# Nanobody variants against ribosomal protein uS15

The target was small ribosomal subunit protein uS15.

Target sequence: MDQSERSAVIEEYRTHEGDSGSSEVQIALLTARIAELTEHLREHKHDHSSRRGLLKMVGQRRRLLNYLNSEDVNRYREIISKLGLRK

Starting nanobody, numbered sequentially along the chain: EVQLVESGGGVVQPGGSLRLSCAASGFTVKWALMYWYRQAAGIERELIASIAIFGRTKYVDSVKGRFTISRDNSENTMYLQMNSLRAEDTGLYYCAALAQLGVDSPVHDYWGQGTLVTVSS

Predicted complex (target, then binder):
């Protein structure tokens, strides 16, 4: 994910002008990285370092989603819906 | 549930054009890796085009320059624009997606039922 792609994700998922680090933004950035790494692993099946990185990012996203759900269930439901994730 | 529904197939003369659609439900095409496959009679299904989450596309050499994969995130739909069609392009065209649907779910492949393209002189 290059810098322009990263900035586009931040812009799309920010909760207010100036937001670059909210739970929503972090979850969206992880979702983009997870998808990129999944594509990479289709082409590089024996890259075990990247496979471990994928699992770590899935875990990080889960923890952020759990945190967001405990803080504000409506924000949680909204980001899940917007990203196309299922509970 | 996940569904992929292809449409737009038909009979066309060599040199003609068709646009295939793949309407998705149950996941967001924006965050999925999306693919077109085709299967000619007696041949294994082959990957012909793909589109990544940031829009990077890939094509097999036999369709490069003639086919264009795209998607419309607002319609949750992927397209395949097929130009300069040849008899060799005849086959059943499938859309496919590689998506992670759940917070903890593994990544899964999903397939449509296919739409038939016949290029006949």
């Amino acid at each position: 994910m290059d810098q322009s792609e990263r900035s586009a994700v931040i812009e799309e998922y920010r909760t207010h002008e100036g937001d670059s680090g909210s739970s929503e933004v972090q979850i969206a950035l992880l979702t983009a990285r997870i998808a990129e790494l999944t594509e990479h692993l289709r082409e590089h099946k024996h890259d075990h370092s990247s496979r471990r990185g994928l699992l770590k990012m899935v875990g990080q996203r889960r923890r952020l989603l759990n945190y967001l759900n405990s803080e504000d269930v409506n924000r949680y439901r909204e980001i899940i819906s917007k990203l196309g994730l299922r509970k | 549930e996940v569904q992929l529904v292809e449409s737009g197939g038909g009979v066309v003369q060599p040199g003609g054009s068709l646009r295939l659609s793949c309407a998705a439900s149950g996941f967001t095409v924006k965050w999925a890796l999306m693919y077109w496959y085709r299967q000619a009679a007696g041949i294994e299904r082959e990957l012909i085009a793909s589109i990544a989450i940031f829009g990077r596309t890939k094509y097999v050499d036999s369709v490069k320059g003639r086919f264009t994969i795209s998607r419309d995130n607002s319609e949750n739909t992927m397209y395949l624009q097929m130009n300069s069609l040849r008899a060799e392009d005849t086959g059943l065209y499938y859309c496919a997606a590689l998506a992670q649907l759940g917070v903890d779910s593994p990544v899964h492949d999903y397939w449509g039922q296919g739409t038939l393209v016949t290029v006949s002189s």

All structures and outcomes described here were predicted by computer, and none has been tested in the laboratory.

1. The first mutant put serine in place of Gly102, in the nanobody's CDR3 loop, where glycine only grazed the target's Arg61 and Arg86. The replacement was predicted to improve binding, so this mutant became the template, the best design so far and the base for further changes. Serine also made only faint contacts, but the binder's Gln100 gained a hydrogen bond to the backbone of target Thr31. Being less flexible than glycine, serine may have steadied the loop.

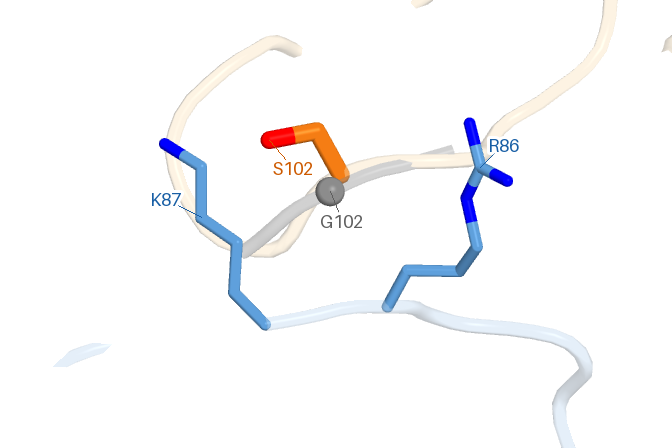
Serine (orange) in place of Gly102 (gray), with target residues Arg86 and Lys87 in blue. Throughout, dashed lines are the polar contacts of just the one model drawn; some don't hold up in repeat predictions, and the text doesn't count them.

2. Valine went in place of Phe54, a CDR2 residue that rested against the target's Met1, Glu5, Val9, Ala32 and Glu36. This mutant was predicted to bind far more weakly than the template. No reliable bound structure emerged, so its contacts were unknown. Valine was probably too short to cover the surface that the aromatic ring had spanned.

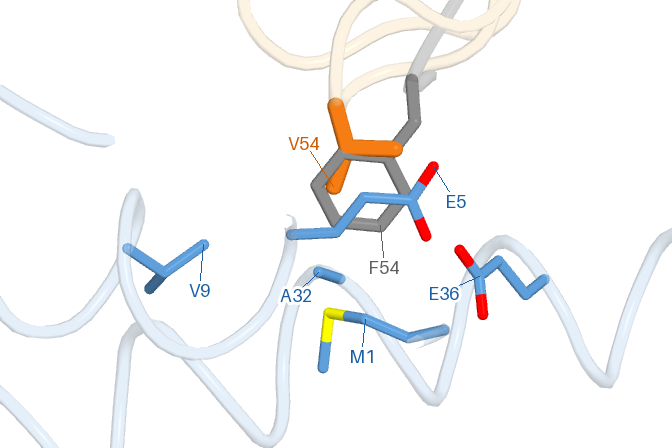
Valine in place of Phe54, with target Met1, Glu5, Val9, Ala32 and Glu36.

3. Next came arginine in place of Gln100 in CDR3. The glutamine lay against target Ile34 and hydrogen-bonded to Arg61 and the backbone of Thr31. In silico, the mutant underperformed. Arginine lost those interactions and brought its positive charge close to Arg61, a likely source of repulsion. Elsewhere, binder Asp104 gained a salt bridge to target Arg62, while binder Leu33 lost contact with target Thr38.

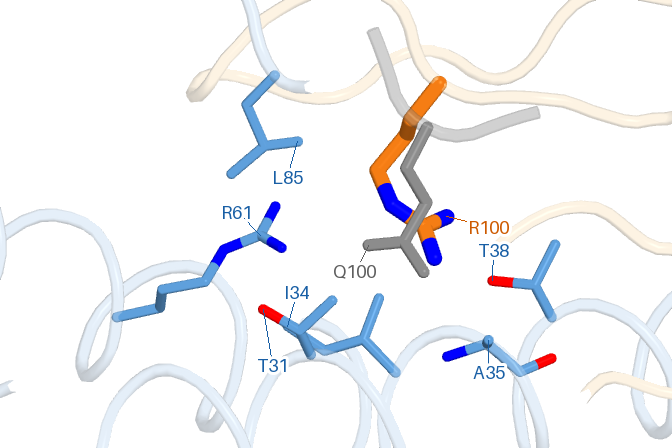
Arginine in place of Gln100, with target residues including Thr31, Ile34 and Arg61.

4. In CDR1, tyrosine was tried in place of Trp31, which hydrogen-bonded to the target's Tyr13 and nestled among Tyr13, Thr31, Ala32 and Leu83. The replacement was predicted to impair binding severely. The nanobody could not be placed on the target with any certainty. Tyrosine is also aromatic and can donate a hydrogen bond, so the site probably depended on the size and shape of tryptophan's double ring.

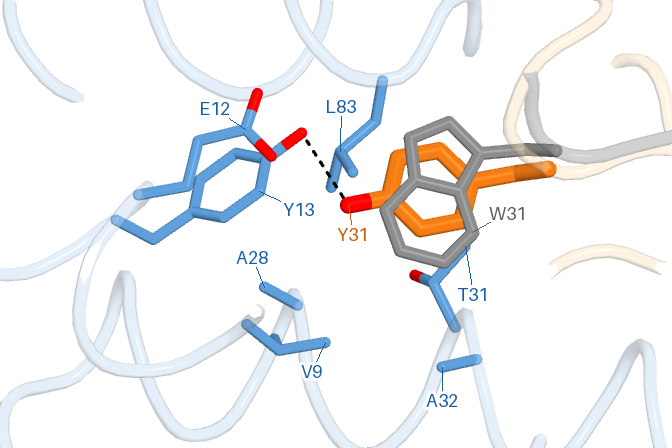
Tyrosine in place of Trp31, with target residues including Tyr13, Thr31, Ala32 and Leu83.

5. This mutant had glutamine in place of Ser102, the CDR3 residue that brushed the target's Arg61, Leu85, Arg86 and Lys87. Predicted binding was essentially unchanged, and serine stayed. Glutamine likewise only skimmed the target, although binder Asp104 came to rest on target Arg62. With so little to grip here, a longer polar side chain seemed to offer no advantage.

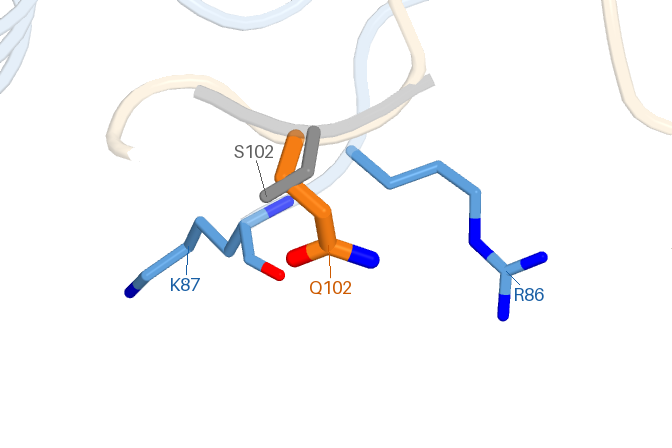
Glutamine in place of Ser102, shown with target Arg86 and Lys87.

6. Asparagine was put in place of Ala52, a CDR2 residue that scarcely reached the target's Glu39. The mutant outperformed the template in silico and took over that role. Asn52 lay against Glu39 and hydrogen-bonded to it, a plausible source of the gain, since an amide is a good donor to a carboxylate. Nearby, binder Arg56 gained a salt bridge to target Glu5, while binder Phe54 drew away from target Val9 and Ala32.

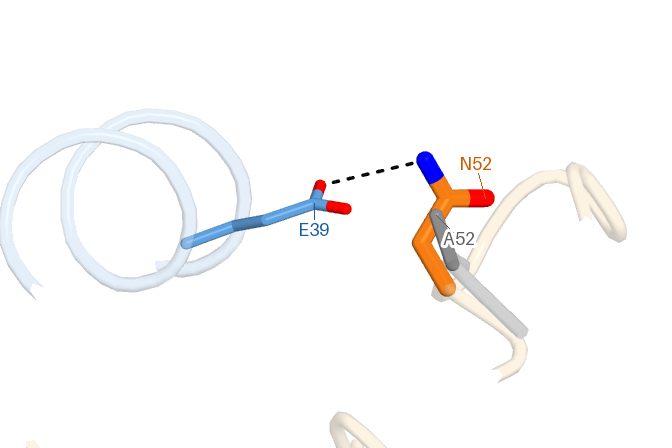
Asparagine in place of Ala52, shown with target Glu39.

7. Histidine went in place of Arg56 in CDR2, where arginine formed salt bridges with the target's Asp2 and Glu5. The mutant was predicted to bind about as well as the template, which was retained. Histidine made a hydrogen bond to Glu5 and no salt bridges. That polar contact may have sufficed, as ion pairs on a protein's surface often add little in competition with water.

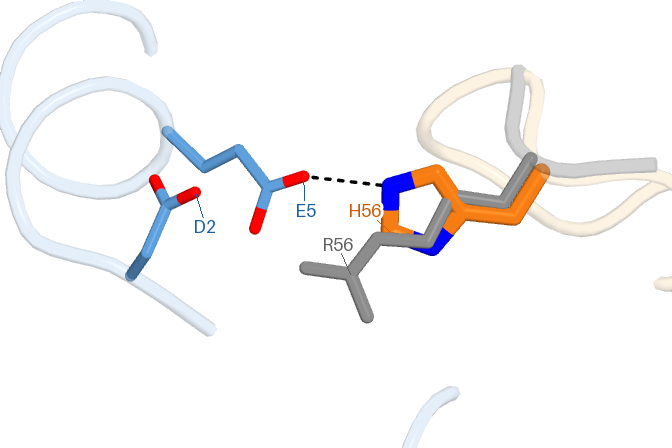
Histidine in place of Arg56, with the target's Asp2 and Glu5.

8. In CDR3, threonine was tried in place of Leu101, whose backbone hydrogen-bonded to the backbone of target Arg86. Tighter binding was predicted, and Thr101 was carried forward. The backbone bond persisted, and the new contacts arose elsewhere: binder Trp31 against target Val9, and binder Pro106 against target Leu55. Threonine branches close to the backbone and favors extended conformations, so it may have helped by shaping the loop.

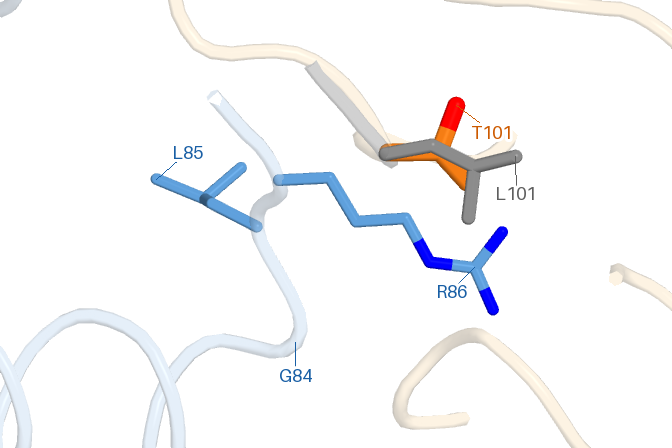
Threonine in place of Leu101, with target Gly84, Leu85 and Arg86.

9. Aspartate went in place of Gln100, which still linked CDR3 to the target's Thr31 backbone, Ile34 and Arg61. This was predicted to impair binding. Aspartate formed a salt bridge with Arg61 and leaned on target Leu85, but gave up Thr31 and Ile34, and binder Pro106 parted from target Leu55. A complementary charge apparently could not make up for the shorter reach.

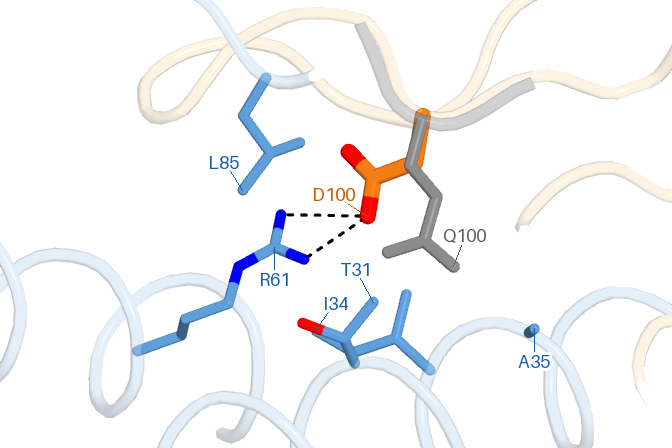
Aspartate in place of Gln100, with target residues including Thr31, Ile34, Arg61 and Leu85.

10. Histidine was then put in place of Gln100, with its same target partners, Thr31, Ile34 and Arg61. The mutant underperformed the template in silico. Histidine kept the Ile34 contact and the hydrogen bond to Arg61, and also met target Leu85, but it missed the Thr31 backbone. Binder Trp31 and Pro106 lost their respective contacts with target Val9 and Leu55. The rigid ring probably fitted less readily than glutamine's flexible chain.

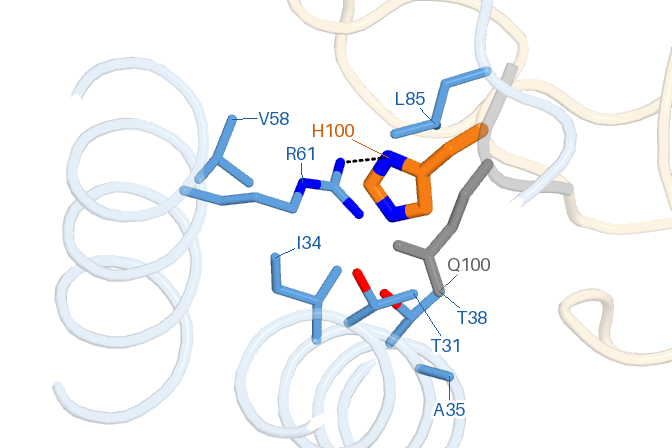
Histidine in place of Gln100, with target residues including Thr31, Ile34, Arg61 and Leu85.

11. This mutant carried isoleucine in place of Leu98, a CDR3 residue lying against the target's Thr38 and Arg42. It came out level with the template in silico and was not adopted. Isoleucine held on to Arg42 but not Thr38, which suggested that the Thr38 contact was dispensable at this position.

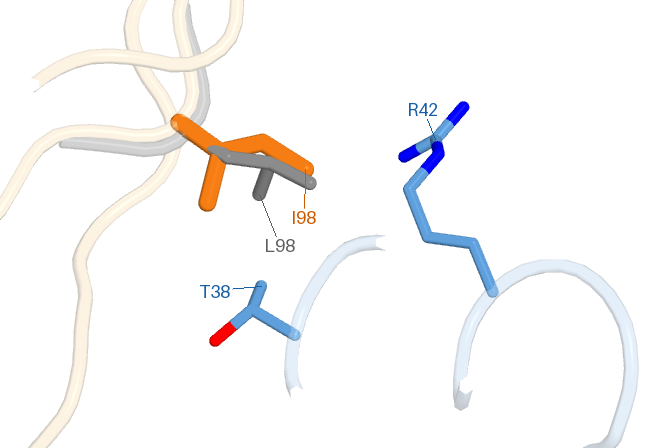
Isoleucine in place of Leu98, shown with target Thr38 and Arg42.

12. Aspartate was tried in place of Gly26 in CDR1, which made only glancing contact with the target's Gly84 and Arg86. Predicted binding hardly moved, and the template kept its glycine. Despite the positive charge on Arg86, aspartate found no lasting partner. The position was probably too peripheral for a salt bridge to hold.

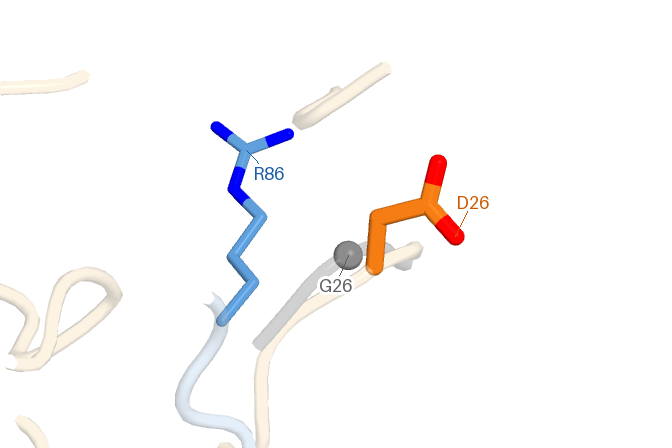
Aspartate in place of Gly26, shown with target Arg86.

13. Proline went in place of Val107, a CDR3 residue that sat against the target's Thr38. The mutant was predicted to bind more tightly and became the template. Proline covered both Ile34 and Thr38, a turn apart on the target helix, and binder Thr28 gained a hydrogen bond to the backbone of target Leu83. The ring may have added nonpolar contact while holding CDR3 in a suitable shape.

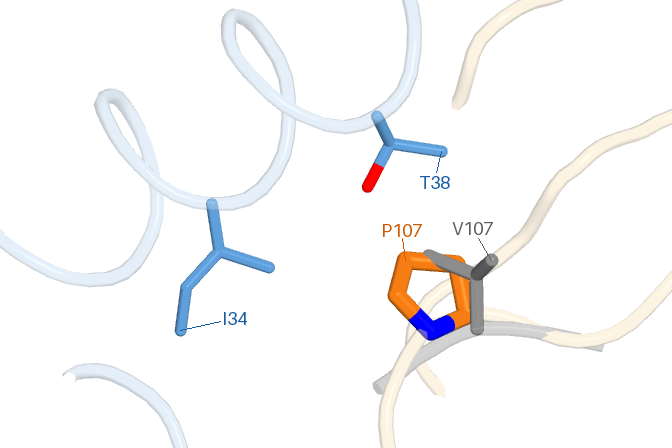
Proline in place of Val107, with the target's Ile34 and Thr38.

14. Methionine was put in place of Gln100, which touched target Ile34 and hydrogen-bonded to Arg61 and the Thr31 backbone. The two designs performed about equally in silico, so glutamine remained. Methionine traded the hydrogen bonds for close contact with target Thr31, Ile34 and Ala35. Binder Thr28 switched from hydrogen bonding to simple contact with target Leu83, and binder Trp31 lost target Val9. A flexible, neutral chain of similar length could apparently compensate through fit.

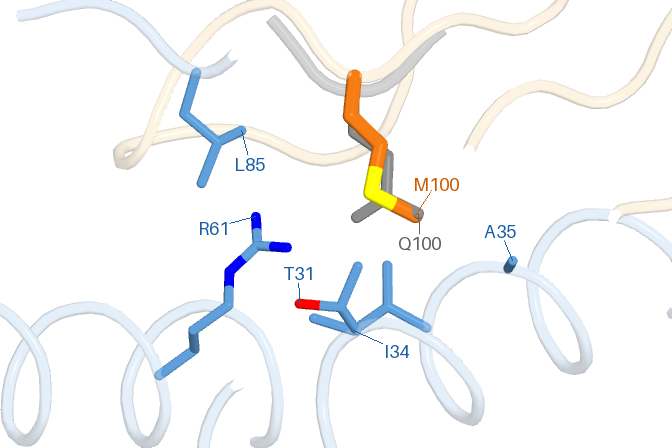
Methionine in place of Gln100, with target residues including Thr31, Ile34, Ala35 and Arg61.

15. In CDR2, arginine went in place of Ile53, which covered the target's Ala32 and Ala35. Much weaker binding was predicted. Arginine left the alanines and made only marginal contact with target Val9 and Glu12. The binder's Thr28, Trp31 and Leu33 also lost interactions with target Leu83, Val9 and Thr38, respectively. The small nonpolar patch probably could not accommodate a long, charged side chain, and the disturbance seemed to spread to CDR1.

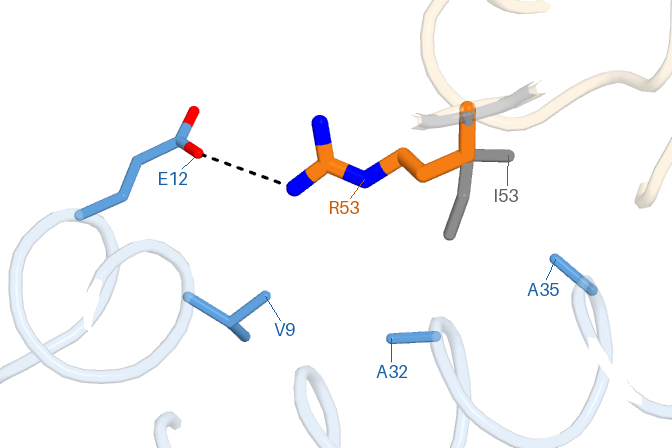
Arginine in place of Ile53, with target Val9, Glu12, Ala32 and Ala35.

16. Glutamate was tried in place of Ser105, a CDR3 residue in light contact with the target's Val58 and Arg61. The replacement had no clear effect on predicted binding and was set aside. Glutamate merely brushed Val58 and formed no salt bridge with Arg61, while binder Leu98 lost contact with target Arg42. The added charge probably remained in the solvent.

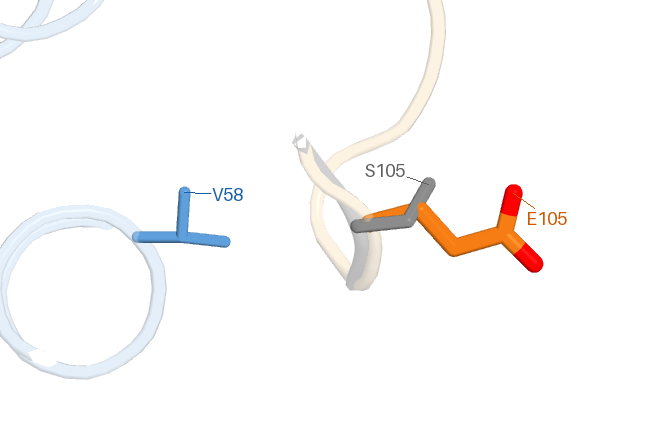
Glutamate in place of Ser105, shown with target Val58.

17. This mutant had arginine in place of Lys30, the CDR1 residue that formed a salt bridge with target Glu12. The replacement was predicted to improve binding and joined the template. Arginine kept the same bridge, and binder Thr28 exchanged its hydrogen bond to the target's Leu83 backbone for close contact with that residue. Arginine's broad charged group may have paired better with glutamate, though the contacts alone did not explain the gain.

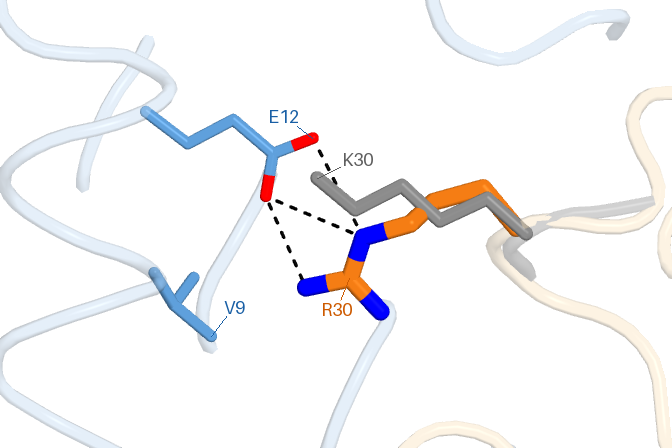
Arginine in place of Lys30, with the target's Val9 and Glu12.

18. Isoleucine went in place of Leu33, a CDR1 residue resting on the target's Thr38 and Glu39. Binding was predicted to be much the same, and leucine was kept. Isoleucine shifted to target Ala35 while still touching Glu39, but binder Asn52 lost its hold on that glutamate, hydrogen bond included. The new nonpolar contact may have offset the losses.

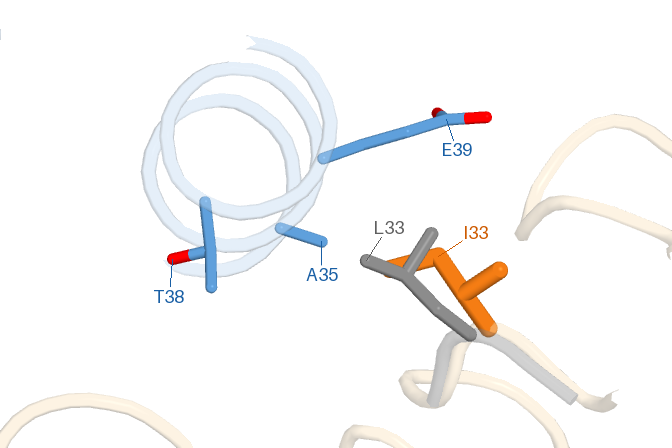
Isoleucine in place of Leu33, with target Ala35, Thr38 and Glu39.

19. Tryptophan was put in place of Gln100, the CDR3 residue bridging target Thr31, Ile34 and Arg61. The mutant was predicted to bind more weakly. Tryptophan reached target Ile34, Leu54 and Val58 and hydrogen-bonded to Thr38, but lost the bonds to Thr31 and Arg61. Although binder Phe54 and Asp104 gained contacts, binder Pro106 came off target Leu54 and Leu55, and binder Val103 off target Lys87. The bulky ring probably displaced part of its own loop.

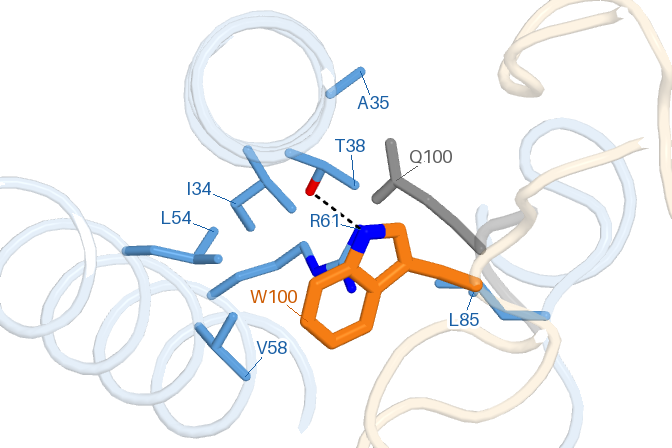
Tryptophan in place of Gln100, with target residues including Ile34, Thr38, Leu54 and Val58.

The best design overall was mutant 17, which combined Arg30, Asn52, Thr101, Ser102 and Pro107. It was predicted to bind far more tightly than the starting nanobody, and its interface was modelled with confidence.

Final sequence: EVQLVESGGGVVQPGGSLRLSCAASGFTVRWALMYWYRQAAGIERELIASINIFGRTKYVDSVKGRFTISRDNSENTMYLQMNSLRAEDTGLYYCAALAQTSVDSPPHDYWGQGTLVTVSS

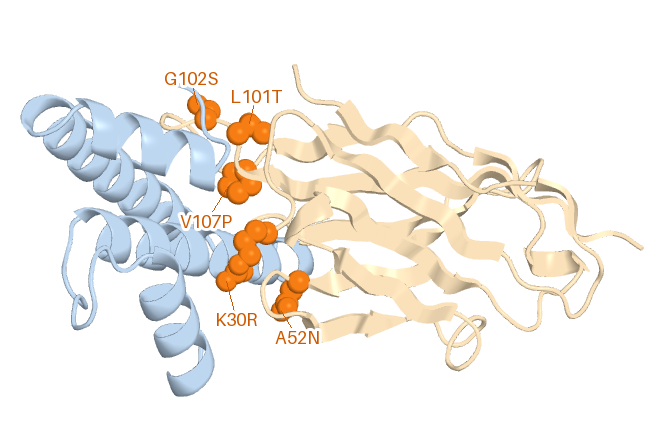
The final complex, with the target in pale blue, the binder in pale orange and side chains that differ from the start as orange spheres.

For a binder to this target, the predictions favored large aromatic and nonpolar side chains over the surface around target Ala32. Binder Trp31 sat between target Tyr13, Ala32 and Leu83, binder Ile53 covered target Ala32 and Ala35, and binder Phe54 lay against target Met1, Glu5 and Glu36. A smaller residue at binder position 31 or 54, or arginine at 53, brought the largest predicted losses. The surrounding acidic residues suited positive charges and hydrogen bond donors, notably binder Arg30 for target Glu12 and binder Asn52 for target Glu39, with arginine or histidine serving at binder position 56.

In CDR3, the predictions favored residues likely to restrain the loop, namely Thr101, Ser102 and Pro107, with the backbones of Thr101 and Val103 paired to that of target Arg86. Binder position 100 did best with a neutral, flexible chain of medium length, glutamine or methionine, that reached both Thr31 and Ile34 on the target. Charges and rings were best avoided there, and acidic residues at the binder's peripheral positions 26 and 105 brought no predicted benefit.